Side-chain replacements in a minibinder against a Gilvibacter STAS/SEC14 domain-containing protein

The starting design is a helical minibinder of 71 residues that rests mainly its third and fourth helices against a STAS/SEC14 domain-containing protein from Gilvibacter. Nothing here has been assayed: the structures and all effects on binding are a model's predictions.

Target sequence: MYFKESNYANQAIETLELPYATFYFLDNIIISEIAQGVTYSLEKAYPMIEMAKQIYGTDAEVGYISNRVHQYAVKPRDWMRFFKDNSCVKAVGLVSYTPVGLTNILFEKVFIPTSTKRFSSLDHAIAWTRSRIDPNPRLQQLIG

Starting design: MDLVELLGLTDDEKRAFYRAYRDYRAKFRANGGRLDLDELDALVERFKAALGGDERRADNAVAVAAILAKQ

This is the structural model for those sequences.
Amino acid sequence: MYFKESNYANQAIETLELPYATFYFLDNIIISEIAQGVTYSLEKAYPMIEMAKQIYGTDAEVGYISNRVHQYAVKPRDWMRFFKDNSCVKAVGLVSYTPVGLTNILFEKVFIPTSTKRFSSLDHAIAWTRSRIDPNPRLQQLIG
Amino acid sequence: MDLVELLGLTDDEKRAFYRAYRDYRAKFRANGGRLDLDELDALVERFKAALGGDERRADNAVAVAAILAKQ
Repeated sequence: MYFKESNYANQAIETLELPYATFYFLDNIIISEIAQGVTYSLEKAYPMIEMAKQIYGTDAEVGYISNRVHQYAVKPRDWMRFFKDNSCVKAVGLVSYTPVGLTNILFEKVFIPTSTKRFSSLDHAIAWTRSRIDPNPRLQQLIG
Repeated sequence: MDLVELLGLTDDEKRAFYRAYRDYRAKFRANGGRLDLDELDALVERFKAALGGDERRADNAVAVAAILAKQ
């Protein structure tokens, strides 16, 4: 299911649309939808990382959800490289809809040095991720 | 499920996989199933050498080794 079809679609406070991905920013949760056939790398994550710093600040605990509505490639070790400078991510939800996607997630979880869970439902991933992180005081002031 | 079968290894590659796994299993267990990035890079290079230079297959082999070490 695409994020815009989810029960949480009205909760995005910002959207970053790039040629290779769309990122939705909720209350301390980032949801990615990577385009079909992309080789996703740490460098491709930089625009999302910079926007997250602007929205949440540098001290916030953040959740990240990869909503894999399309097939794309990621190097599993790039997760470790990502976390070297982004330890503010305290929970990772990986949502897959295909058997191949399930296998890829099994391998990727090994390289993710924080609380990580696989889901077949985006709404369940959002609920779980939200339960793992504290609300951001800066963001609570902005959204009311 | 047989996690090693998911790697699609030849018989020679399986032997190399289990040799490398045996050498690193204690380190996986001592670190709570985690390795730092330098240790991961070294292990990936070892599996890569055993798997015909294929980095993606090597990353997957490291993942399977880490899962097995937790069992």

The target site has a hydrophobic patch, formed by M80, L106, F107, V110 and F111, beside a basic edge of K75, R77 and R81. Binder L37 and L40 cover target M80, while binder L6 and a stretch of helix 4 from N60 to I67 cover the rest of the patch. Binder D41, E55 and D59 form salt bridges with the basic edge. Each design is compared with its parent, the best design up to that point.

V44→E, in helix 3, is predicted to improve binding greatly. Valine only touches target R77, whereas the longer, acidic glutamate keeps that contact and forms salt bridges with both K75 and R77. Elsewhere, binder L35 gains contact with target M80 and F111, and binder D59 with K75, while binder E55 loses its salt bridges and V62 leaves target F111. Better reach toward the basic edge and this rearrangement may both contribute. The design becomes the parent.

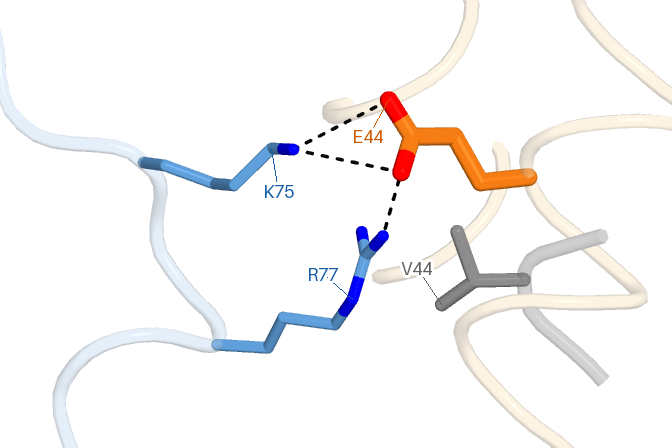
V44→E beside target K75 and R77, with the old side chain in gray, the new one in orange and target residues in blue. Only one of the repeated predictions is pictured each time, with dashes for its possible hydrogen bonds; the text counts only contacts that most of the models share.

L35→M, in the loop before helix 3, leaves predicted binding about the same. Both side chains lie against target M80 and F111, so a flexible hydrophobic residue of similar size appears to do leucine's job. The parent keeps L35.

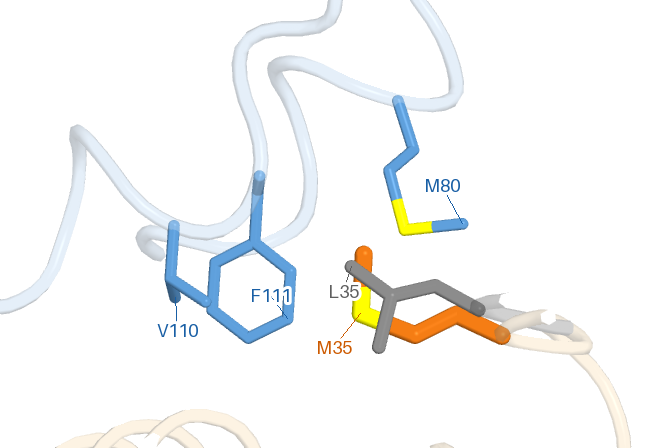
L35→M with target M80, V110 and F111.

A66→S, in helix 4, is computed to be unfavorable. Serine touches target V110 and F111 just as alanine does, but it brings a hydroxyl to a nonpolar surface, where shedding water probably goes uncompensated. A66 stays.

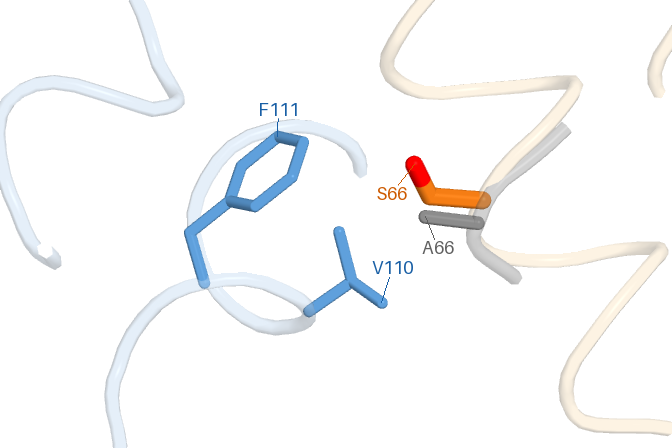
A66→S with target V110 and F111.

With L37→I, in helix 3, predicted binding is essentially unchanged. Leucine contacts target M80 and R81, and isoleucine only M80, which suggests that the hydrophobic contact is the more important one. The replacement is not carried forward.

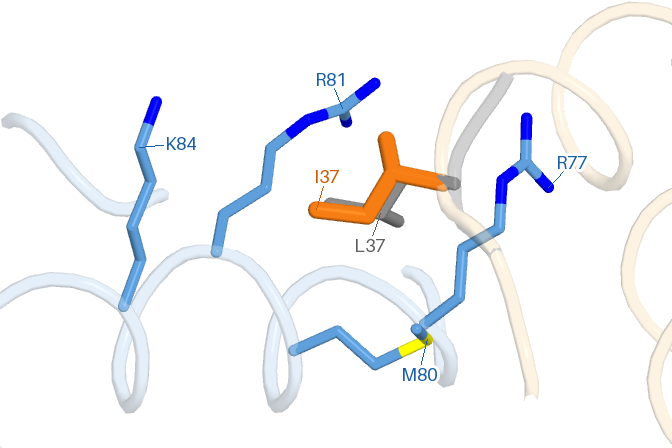
L37→I with target R77, M80, R81 and K84.

A63→I, in helix 4, is predicted to destabilize the complex severely and is discarded. Alanine sits against the rings of target F107 and F111, and with isoleucine the binder can no longer be placed reliably. The likely cause is a lack of room for a branched side chain.

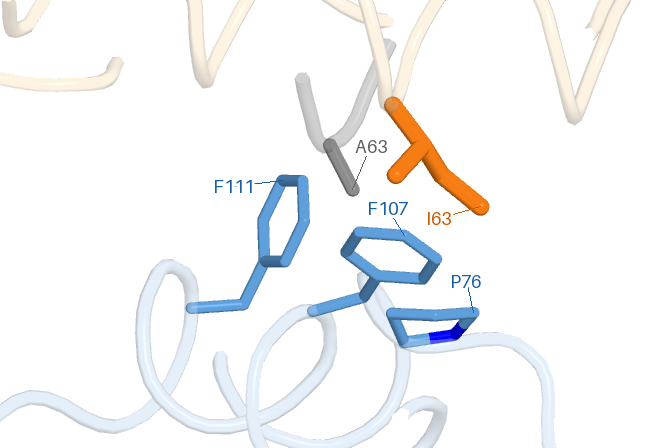
A63→I with target P76, F107 and F111.

The design with L37→E + I67→Q is expected to be a much weaker binder and is dropped. In the parent, L37 meets target M80 and R81, and I67 in helix 4 meets target L106 and V110. Both replacements put polar groups where hydrocarbon covers the patch, a plausible reason why no dependable binding mode emerges. Their separate effects are unknown.

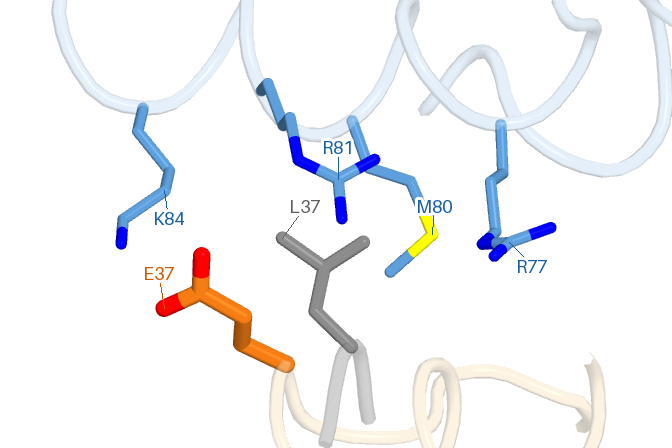
L37→E, laid onto the parent's pose, with target R77, M80, R81 and K84.

A20→L, in helix 2, is predicted to stabilize the complex. Neither residue makes a lasting contact with the target, so the interface does not explain the gain. Leucine might fill space within the binder and steady its fold. This design is the new parent.

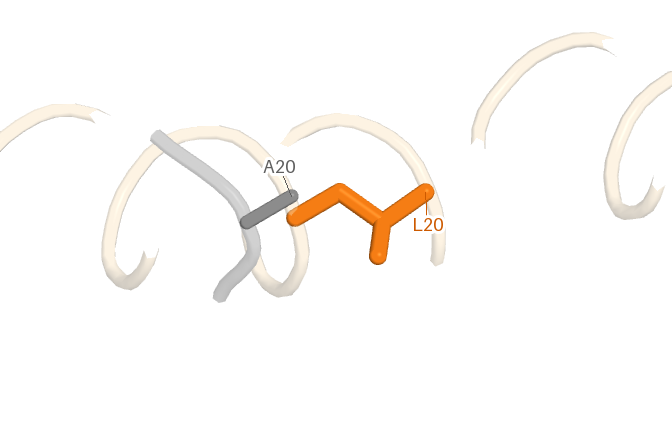
A20→L, with no target residue near enough to be drawn.

For A63→S, predicted binding is weaker. Serine stays against target F107 and adds a hydrogen bond to its backbone, but loses alanine's contact with F111. The new bond apparently does not repay the burial of a polar group. Together with the isoleucine result, this points to a need for a side chain both small and nonpolar, and A63 is retained.

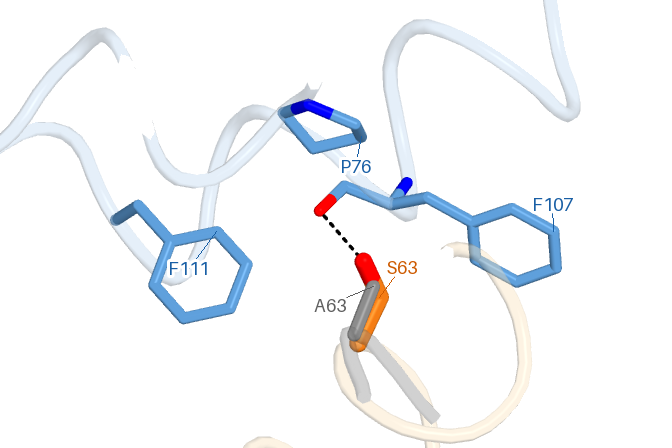
A63→S with target P76, F107 and F111.

F47→A, in helix 3, is predicted to impair binding. Neither residue touches the target consistently, and a new contact between binder D59 and target P76 does not account for the loss. Removing an aromatic ring may leave a cavity that loosens the binder's fold. The parent keeps F47.

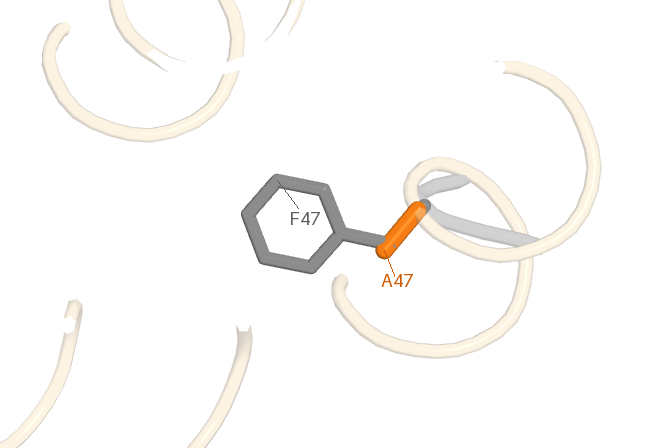
F47→A, with no target residue close enough to appear.

L40→V, also in helix 3, is computed to be unfavorable and is set aside. Leucine spans target R77, M80 and F111, but the shorter valine misses F111. Binder E44 also stops packing against target R77, and binder D59 loses salt bridges to K75 and R77. Leucine's reach thus seems to help seat the neighboring charged residues as well.

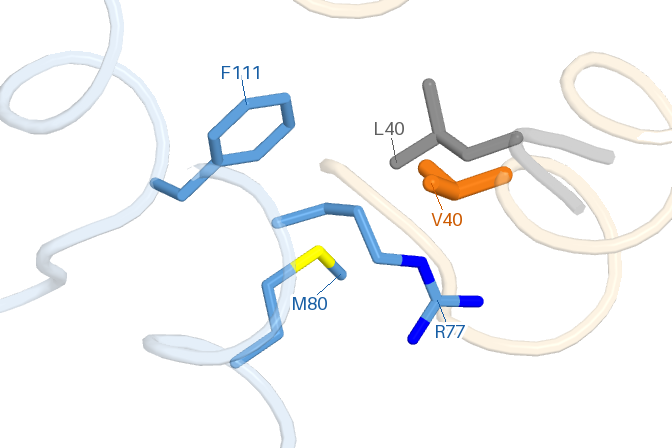
L40→V with target R77, M80 and F111.

With A66→M, predicted binding is far weaker, and the parent stands. Alanine fits against target V110 and F111, whereas the methionine design finds no well-defined position on the target. A long side chain here probably holds helix 4 away from the patch.

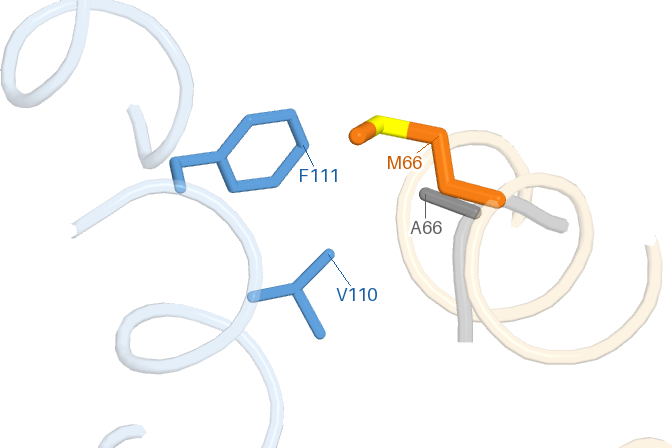
A66→M with target V110 and F111.

A66→V is predicted to impair binding sharply and is not kept. The modelled complex is too uncertain to show what becomes of the contacts with target V110 and F111. Valine and methionine are both hydrophobic yet fare worse than serine, so size appears to matter more than polarity at this position.

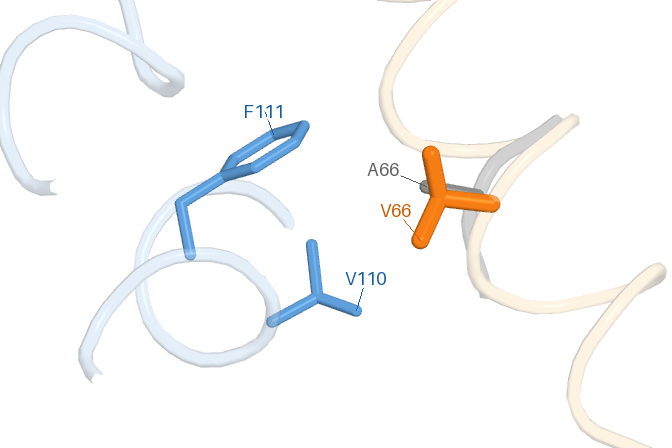
A66→V with target V110 and F111.

L35→A + L37→I is computed to be strongly unfavorable, yields no trustworthy placement and is dropped. In the parent, L35 lies against target M80, V110 and F111, and L37 against M80 and R81. Because L37→I alone is neutral in an earlier parent, the loss of hydrophobic bulk at position 35 is the likelier cause, although L35→A is not tested alone.

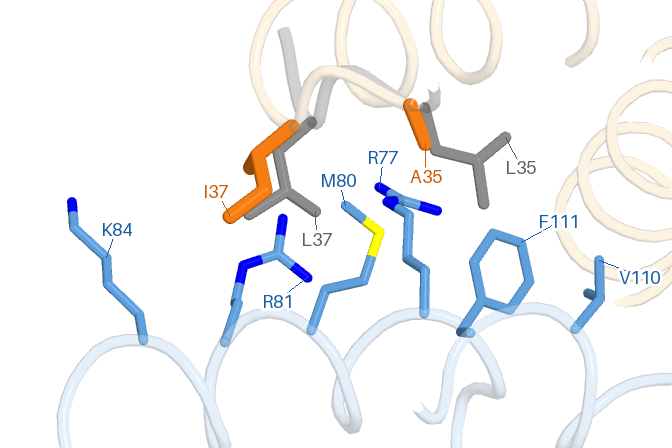
L35→A + L37→I with target R77, M80, R81, K84, V110 and F111.

The design with D11→P + E44→Q is expected to be a stronger binder and becomes the parent. Position 11, in helix 2, has no regular target contact before or after. Glutamine still rests on target R77 but gives up glutamate's salt bridges, and binder D59 loses its bridge to target K75. These contacts do not explain the gain, and neither replacement can be credited alone. The result does suggest that a negative charge at position 44 is dispensable.

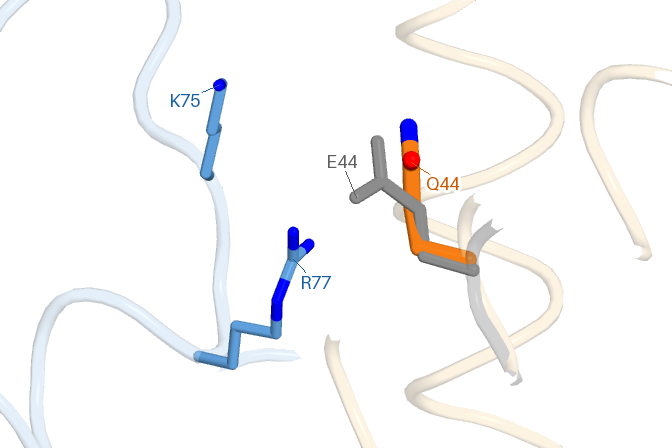
E44→Q with target K75 and R77.

M1→S + Q44→Y is predicted to improve binding, and both replacements are carried forward. The binder's first residue has no persistent target contact in either form. Tyrosine, like glutamine, lies against target R77, and its ring could offer a broader surface or a cation–π interaction. Its contribution cannot be separated from that of M1→S.

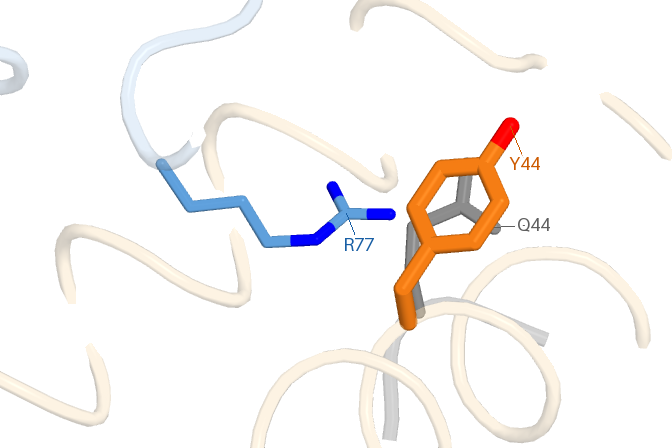
Q44→Y with target R77.

L35→M + D59→L is predicted to destabilize the complex greatly and is discarded. In the parent, L35 contacts target M80 and F111, while D59 in helix 4 touches target K75 and forms a salt bridge with R77. The new design cannot be positioned with confidence. Since L35→M alone is neutral in an earlier parent, suspicion falls on exchanging an acid for hydrocarbon beside the basic edge, though a joint effect remains possible.

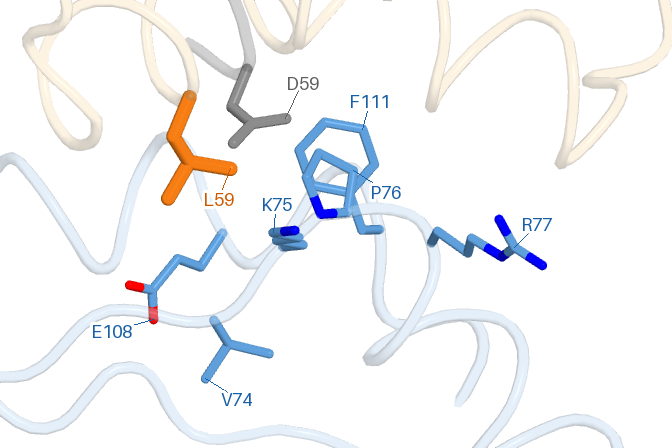
D59→L with target V74, K75, P76, R77, E108 and F111.

The best design overall carries M1→S + D11→P + A20→L + V44→Y relative to the start. Its predicted binding is much stronger than that of the starting design, and its interface is modelled with confidence.

Final design: SDLVELLGLTPDEKRAFYRLYRDYRAKFRANGGRLDLDELDALYERFKAALGGDERRADNAVAVAAILAKQ

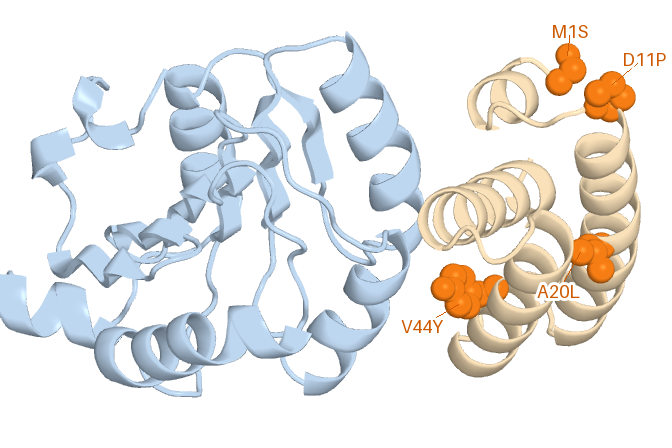
The final complex, with the target in pale blue, the binder in pale orange and side chains that differ from the start as orange spheres.

Against this target, the predictions favor close hydrophobic coverage of M80, F107, V110 and F111. Binder positions 35, 37 and 40 suit leucine-sized side chains, with methionine tolerated at 35 and isoleucine at 37, while valine appears too short at 40. Positions 63 and 66 favor alanine: serine is unfavorable at both, and the larger residues tried are far more so. Binder L6, N60, V64 and I67 complete the coverage, though none is tested alone.

At the target's basic edge, the favored designs keep binder D41 paired with R77 and R81, and D59 with R77. They also place a side chain longer than valine at position 44, against target R77, and it need not be charged. Away from the interface, the predictions prefer bulky hydrophobic residues at binder positions 20 and 47. They argue against crowding the alanines of helix 4, shrinking the side chains that cover the patch or making them polar, and probably against removing the acid at position 59.